# Reading an antibody interface on a bacterial toxin-antitoxin protein

A lysine stands out on one helix of this site, between a phenylalanine and a tyrosine, offering both a positive charge and a long, greasy stem. The target is the cytotoxic translational repressor of a bacterial toxin-antitoxin stability system, and the binder is an antibody Fv. All structures and outcomes here are computed predictions, plausible but not checked by measurement.

Target: MKWIIETTKKAGKQLNKLPESARLAYFTLAKEMELYGPYRTNWQHYGKLKNSDDCYHCHIVSGKPTYVVCWEIQDKKLKILEVYYVGTHENVPY

Starting design: VH: EVQLVESGGGLVQPGGSLRLSCAASGLTLEDYDMSWVRQAPGKGLEWVSVFDDEGNTYNADSVKGRFTISRDNSKNTLYLQMNSLRAEDTAVYYCARILASQLLDVWGQGTTVTVSS VL: DIQMTQSPSSLSASVGDRVTITCRASQSDNKLVNWYQQKPGKAPKLLIYANSFLASGVPSRFSGSGSGTDFTLTISSLQPEDFAIYYCQEAYHSTYIITFGPGTKVDIK

A model of the two together, with the target as the first chain:
Amino acid sequence: MKWIIETTKKAGKQLNKLPESARLAYFTLAKEMELYGPYRTNWQHYGKLKNSDDCYHCHIVSGKPTYVVCWEIQDKKLKILEVYYVGTHENVPY
Amino acid sequence: EVQLVESGGGLVQPGGSLRLSCAASGLTLEDYDMSWVRQAPGKGLEWVSVFDDEGNTYNADSVKGRFTISRDNSKNTLYLQMNSLRAEDTAVYYCARILASQLLDVWGQGTTVTVSS
Amino acid sequence: DIQMTQSPSSLSASVGDRVTITCRASQSDNKLVNWYQQKPGKAPKLLIYANSFLASGVPSRFSGSGSGTDFTLTISSLQPEDFAIYYCQEAYHSTYIITFGPGTKVDIK
């Protein structure tokens, strides 16, 4: 069963503003999460965020600027996660 | 506009050496993983080498010990040093940018290497 | 190591035909597939990434589908400018071994 990838309104707006290279990388990450789940140890700087209830991040573009995606597992049984940040490392919400 | 321009190809005898260059504009090579991919006449695409954004290098088994990928950040240029060349190294050599998903999203137009006696 | 096959190796079709090219991976290990188009005498160009997303500027007649070990590139209505070789490529982020399929040559009748 595939994972459901939800996107907050804020992250959706951030996606629309991404440069092409970051947008390509984001949709690749999202497709991996849809098919294979939220645990993306194969992505650079993947990790669980401190002081969080199942929030995770990784880098999708390592250039200048570096682009980061943050997501939260909403329901492991229903396989639902929510992307709540897609943007530069400078402005990460953690 | 992002561009990658390869140069340095030519005719070389077996056992010889050649250095290819890939000059980048519109992107900073230091920020990305970069690759060399080759295509022998009438054949498919073959991965050759990767220089990652942390400075690590990876080579295909067919070129290990003979080819060295490197990068000069001050010149924004990627290199492929090819030693002990063989006839089977004859190909068009492309440089390409790798995004984090093994996605080769930008390619140069290639430079031709011919290894022949 | 992952091996990729493509079928058919070549085909000829008329303008307006629907063309289907398949790519098969030897293993189903957490992979996606990218597709590249290479016109005669030109460098490859990214066409489709992550199984099904069109690269910028790619006409909507191109589509990609599939998962697991079987992946498909479709051209809904072949155009004269689609004469090219099409390569699939296995995409798994954790390694730097980049594997291409052998290519499918599309000729226009």

Numbering runs sequentially along each chain. Binder residues are marked heavy or light, and all others belong to the target. Initially, the light chain covers Phe27, Lys31 and Tyr36, heavy CDR3 lies across Leu24 and Thr28, and the other heavy loops reach Ser62.

## Trial 1: heavy Y32F and light F53Y

Of the starting design and this variant, the variant is the better predicted binder. Light Tyr53 rests against Phe27 and Lys31 just as phenylalanine does, while heavy Phe32 still grazes Val61 but leaves Ser21. These small shifts do not explain the gain. Both replacements carry forward.

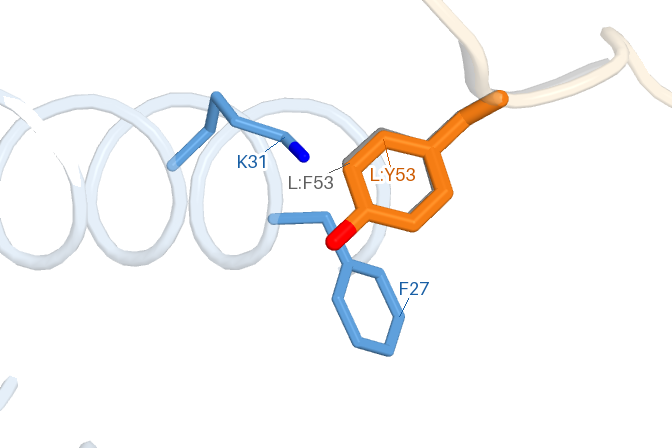
Light F53Y beside Phe27 and Lys31, with old side chains gray, new ones orange and target residues blue. In every panel, a dashed line is a polar contact in that particular model; only those that persist from model to model count as bonds in the text.

## Trial 2: heavy R97H and light Y49Q/H93F

Once these replacements are made, the predicted interaction is badly undermined. No reliable pose emerges. In the best design so far, heavy Arg97 grazes Ser21, light Tyr49 covers Leu24, and light His93 touches Trp43 and makes a backbone hydrogen bond with Asn42. Disturbing any of them could be responsible.

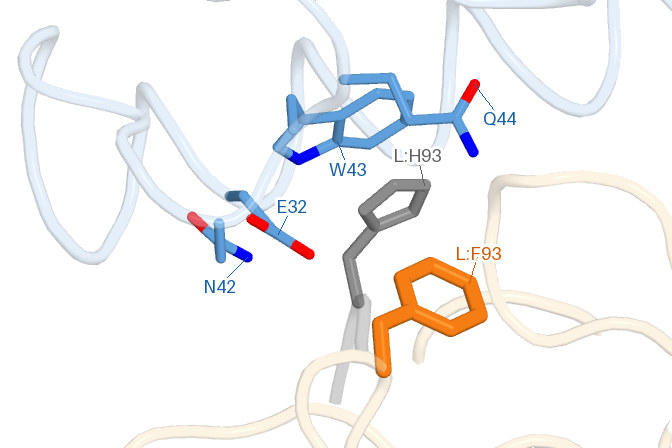
Light H93F overlaid on the earlier pose, near Glu32, Asn42, Trp43 and Gln44.

## Trial 3: light N30P/N51T/A91Y

This variant classifies as strongly affinity-reducing in the prediction. Light Pro30 keeps the Tyr36 contact, but light Thr51 leaves Leu35 and light Tyr91 finds no partner. Although light Ser52 gains a hydrogen bond to Lys31, heavy Leu103 loses Leu24 and light His93 loses Trp43. The bulky new tyrosine may displace neighboring loops.

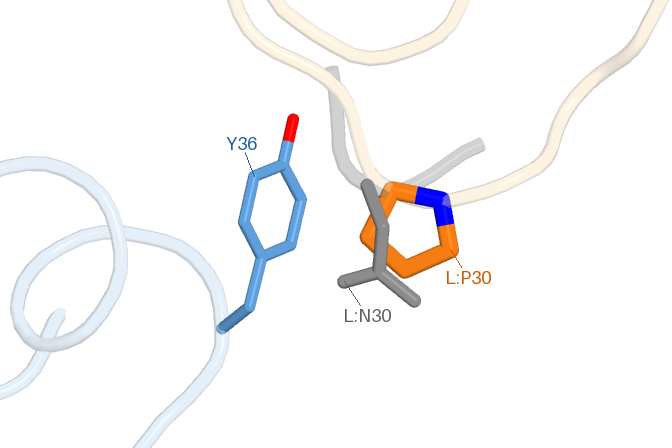
Light N30P next to Tyr36.

## Trial 4: heavy R97H and light A50E

Against this variant, the best design so far is by far the better predicted binder. Light Ala50 normally sits against Lys31, so glutamate looks like a natural partner, yet the complex cannot be modelled with confidence. The space may be too tight, or losing heavy Arg97 again may be the problem.

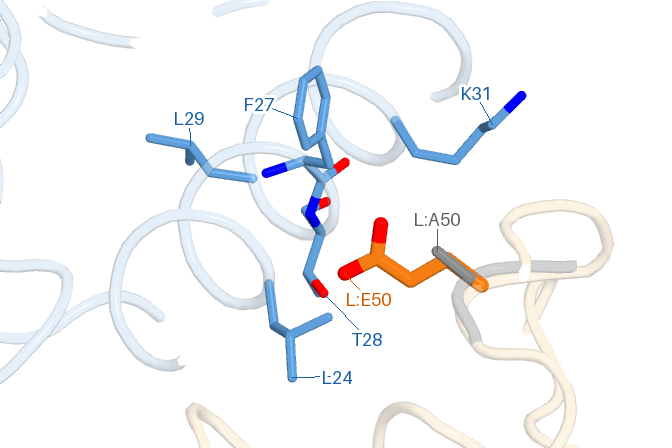
Light A50E overlaid on the earlier pose, among Leu24, Phe27, Thr28 and Lys31.

## Trial 5: heavy D52T/S101Q and light S52D

With these replacements, the predicted interaction strengthens. Light Ser52 only brushes Lys31, whereas aspartate forms a salt bridge with it, the likeliest source of the gain. Heavy Gln101 now just reaches Asn42 and Gln44, and heavy position 52 remains out of contact. Light Tyr49 picks up Phe27, while light His93 loses Trp43. All three replacements stay.

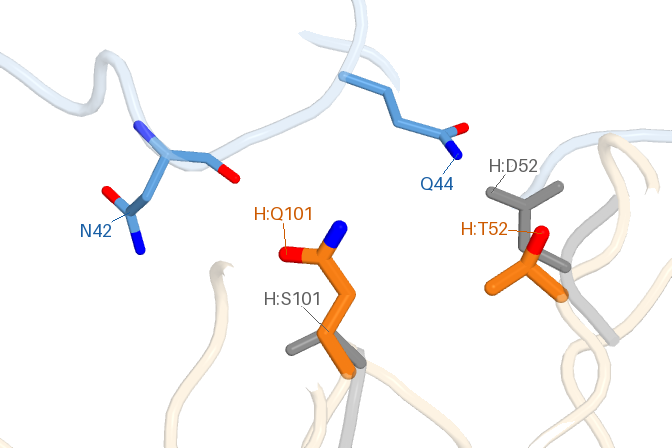
Heavy S101Q and D52T, shown with Asn42 and Gln44.

## Trial 6: heavy Q102L and light N30R/L32I

The predicted classification here is affinity-reducing. Both light replacements keep their predecessors' partners. Heavy Gln102, however, lies against Thr28 and hydrogen-bonds to Glu32, and leucine does neither. Heavy Ala100 also loses Thr28. New contacts from heavy Gln101 to Thr28 and Asn42 apparently fail to compensate.

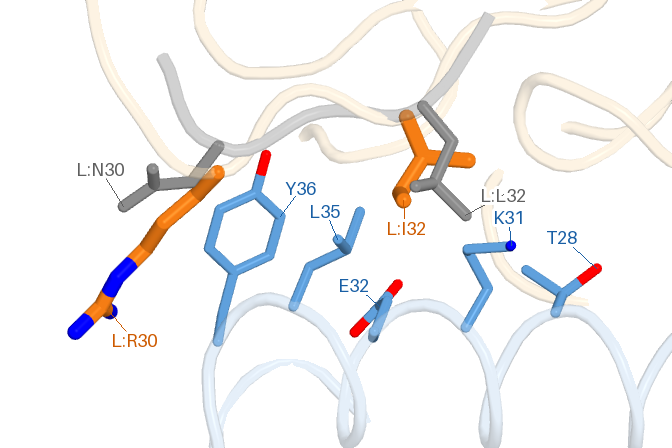
Light L32I and N30R along Thr28, Lys31, Glu32, Leu35 and Tyr36.

## Trial 7: heavy F32N/R97S and light Y49K

Between this variant and the best design so far, the prediction heavily favors the latter. The variant has no dependable pose. Light Tyr49 covers Leu24 and Phe27, a nonpolar patch that should suit lysine poorly. Heavy Phe32 and Arg97 touch the target only lightly, but may support the loops.

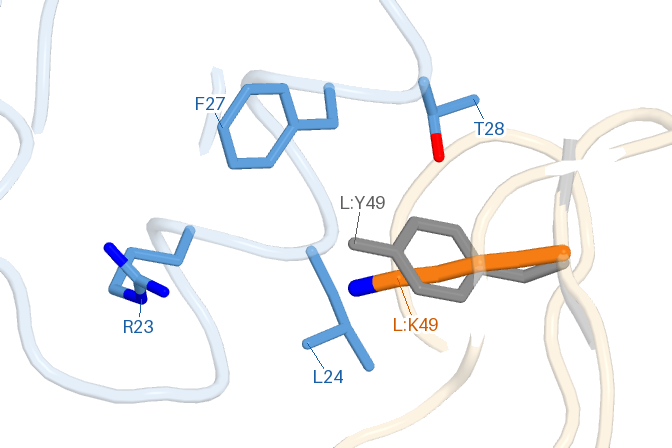
Light Y49K overlaid on the earlier pose, by Arg23, Leu24, Phe27 and Thr28.

## Trial 8: heavy D53T/L99Y and light D52L

Making these replacements sharply weakens the modelled interaction. Heavy Tyr99 hydrogen-bonds to Ser21 and the Ala22 backbone, but gives up leucine's contact with Leu24. Light Leu52 touches Lys31 without pairing its charge, heavy Thr53 loses the hydrogen bonds to Gln44 and Ser62, and light Tyr49 leaves Phe27. The new bonds seem a poor trade.

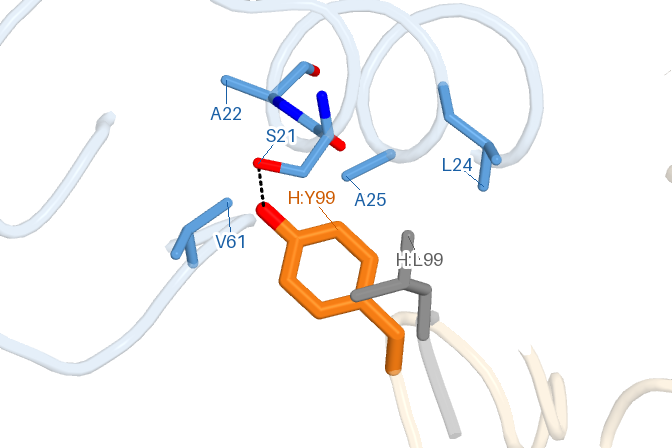
Heavy L99Y among Ser21, Ala22, Leu24, Ala25 and Val61.

## Trial 9: heavy D31E and light Y49T/D52G

This combination is predicted to be strongly affinity-reducing. Heavy Glu31 keeps Gly63 and adds Lys64 and a backbone hydrogen bond with Ser62, and light Ser56 gains Glu20. But light Thr49 only skims Leu24 and Thr28, and light Gly52 abandons the salt bridge. Gains at the edges probably cannot offset losses at the center.

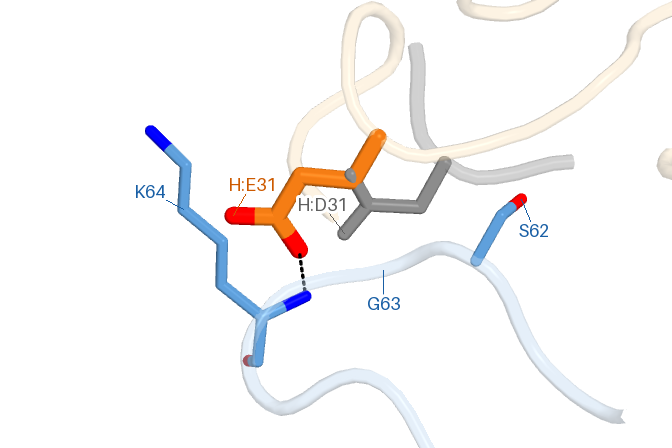
Heavy D31E beside Ser62, Gly63 and Lys64.

## Trial 10: heavy D105E and light L32F/D52L

Compared with this variant, the best design so far is expected to bind much better. No convincing pose is found. The salt bridge becomes impossible, and a rigid ring may not fit where light Leu32 meets Lys31 and Glu32. Heavy Asp105, which just skims Leu24, could also matter.

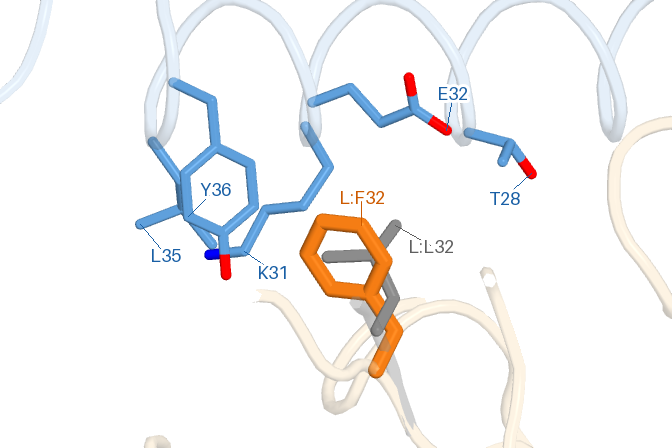
Light L32F, shown with Thr28, Lys31, Glu32, Leu35 and Tyr36.

## Trial 11: light N30P/Y92K/H93Y

Once these replacements are in, the predicted interaction is strengthened. Light Tyr93 exchanges histidine's hydrogen bond to Asn42 for packing against Glu32 and Asn42, plausibly thanks to its larger ring. Light Pro30 stays against Tyr36, and light position 92 has no lasting contact either way. All three are kept, which suggests that proline alone does not account for trial 3.

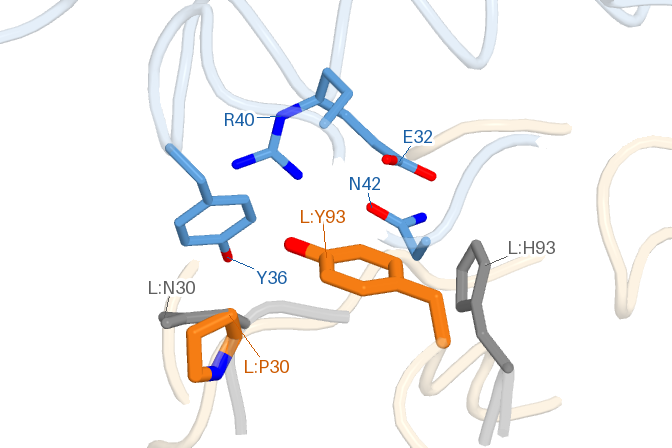
Light H93Y and N30P near Glu32, Tyr36, Arg40 and Asn42.

## Trial 12: light L32P/Y49Q/Y53R/S56G

The prediction classes this set as strongly affinity-reducing. Light Gln49 hydrogen-bonds to Thr28 and the Leu24 backbone, but no longer provides an aromatic cover. Light Arg53 keeps Phe27 while bringing its positive charge close to Arg23, which should repel it. Light positions 32 and 53 both lose Lys31, and light Gly56 drops a faint contact with Glu20.

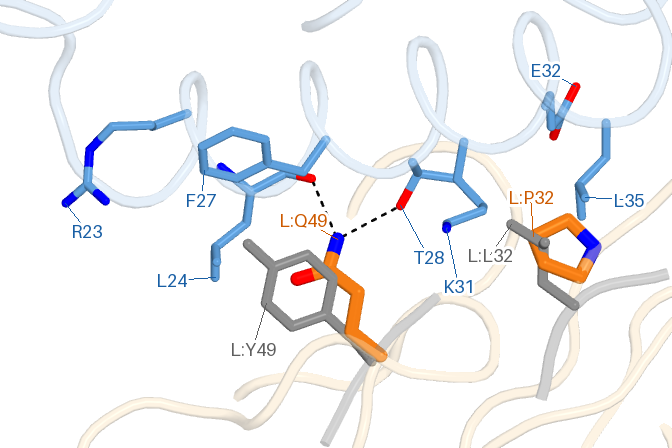
Light Y49Q and L32P along the stretch from Arg23 to Leu35, including Leu24, Phe27 and Lys31.

## Trial 13: heavy Q101T and light P30I

Of this variant and the best design so far, the variant is the weaker predicted binder. Heavy Thr101 falls short of Asn42, and light Ile30 merely brushes Tyr36, where proline's ring sits snugly. Light Lys31 gains packing with Tyr36, but heavy Phe32 loses Val61. Either replacement could be the cause.

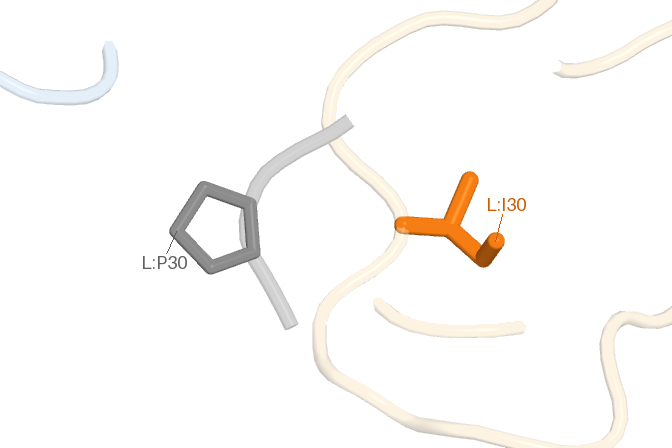
Light P30I, with the old binder overlaid on the new pose and no target residue near enough to draw.

## Trial 14: heavy D31L and light L32W

These replacements undermine the modelled interaction. Light Trp32 adds Thr28 to leucine's partners, and the light chain gains contacts with Leu24 and Glu20. Meanwhile heavy Leu31 shifts from Gly63 to Ser62, heavy Asp53 loses its Ser62 hydrogen bond, and heavy Phe32 leaves Val61. The larger side chains may tilt the binder.

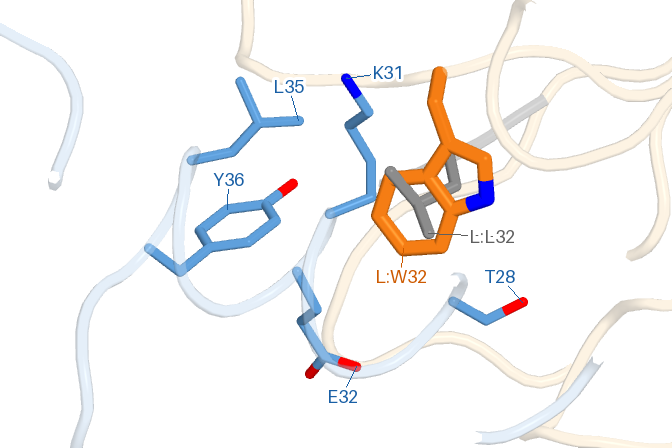
Light L32W facing Thr28, Lys31, Glu32, Leu35 and Tyr36.

## Trial 15: heavy D53I/E54G/L103T and light K31S

This variant classifies as affinity-enhancing in the prediction. Heavy Ile53 forfeits the hydrogen bonds to Gln44 and Ser62, and heavy Gly54 leaves Gln44. Heavy Thr103 keeps Leu24, and light Ser31 keeps the backbone hydrogen bond with Tyr36. Packing appears at Asn42 and Glu20 but thins at Leu24, Lys31 and Glu32, so contacts give no clear explanation. All four replacements carry forward.

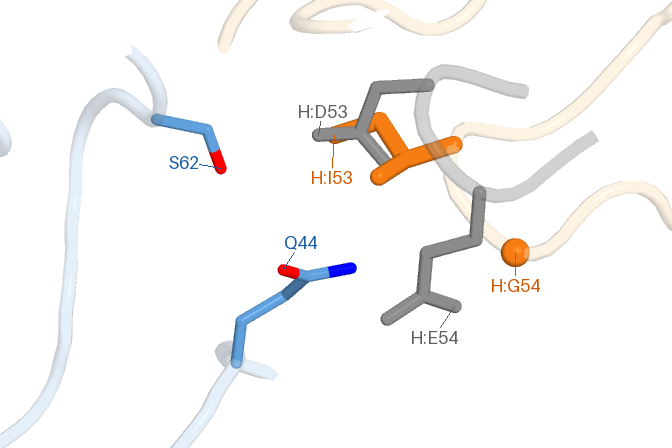
Heavy D53I and E54G near Gln44 and Ser62.

## Trial 16: heavy F32W/A100Q and light Y49D

Set beside this variant, the best design so far is much the better predicted binder. The variant yields no trustworthy pose. Heavy Ala100 fits against Thr28 and Trp43, where glutamine may be too large, and heavy Trp32 could crowd Val61. Light Asp49 puts a charge where tyrosine covers Leu24.

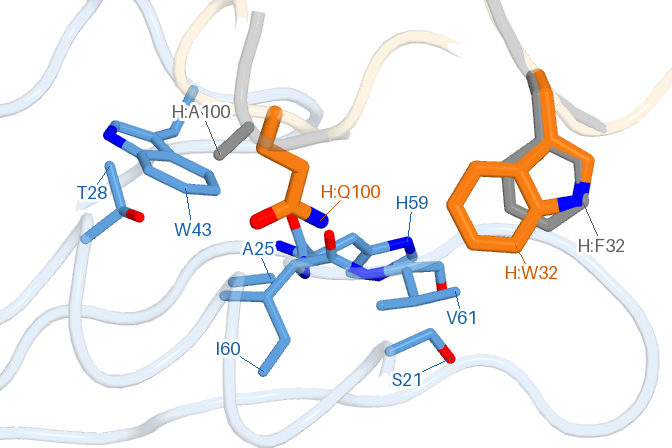
Heavy A100Q and F32W overlaid on the earlier pose, near Ser21, Thr28, Trp43 and Val61.

## The final design

The trial 15 design is the best overall. It combines the replacements from trials 1, 5, 11 and 15, has a confidently modelled interface, and is predicted to bind far better than the start.

Final design: VH: EVQLVESGGGLVQPGGSLRLSCAASGLTLEDFDMSWVRQAPGKGLEWVSVFTIGGNTYNADSVKGRFTISRDNSKNTLYLQMNSLRAEDTAVYYCARILAQQTLDVWGQGTTVTVSS VL: DIQMTQSPSSLSASVGDRVTITCRASQSDPSLVNWYQQKPGKAPKLLIYANDYLASGVPSRFSGSGSGTDFTLTISSLQPEDFAIYYCQEAKYSTYIITFGPGTKVDIK

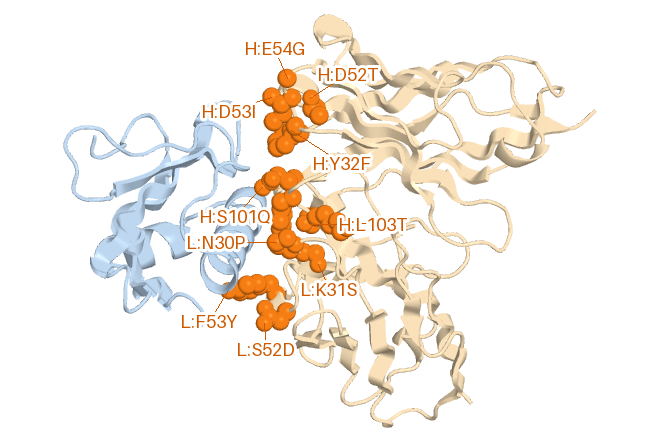
The final complex, with the target pale blue, the binder pale orange and changed side chains as orange spheres.

## What this target wants

Every trial combines replacements, so each positional preference is an inference. Around Lys31, the predictions favor aspartate at light 52 for the charge, with alanine at light 50 and leucine at light 32 alongside. Leu24 and Phe27 suit tyrosines at light 49 and 53, assisted at Leu24 by heavy Leu99.

Toward Thr28, Trp43 and Asn42, the favored combination is a small heavy Ala100, glutamines at heavy 101 and 102, and an aromatic light Tyr93. Light Pro30 suits Tyr36, while the hydrogen bonds from heavy 53 appear dispensable.

The predictions argue against replacing light Tyr49 with a nonaromatic residue, removing the light Asp52 charge, placing a positive charge near Arg23, or enlarging light Leu32. They also favor leaving heavy Arg97 alone: it makes little contact, yet every variant lacking it loses a reliable pose.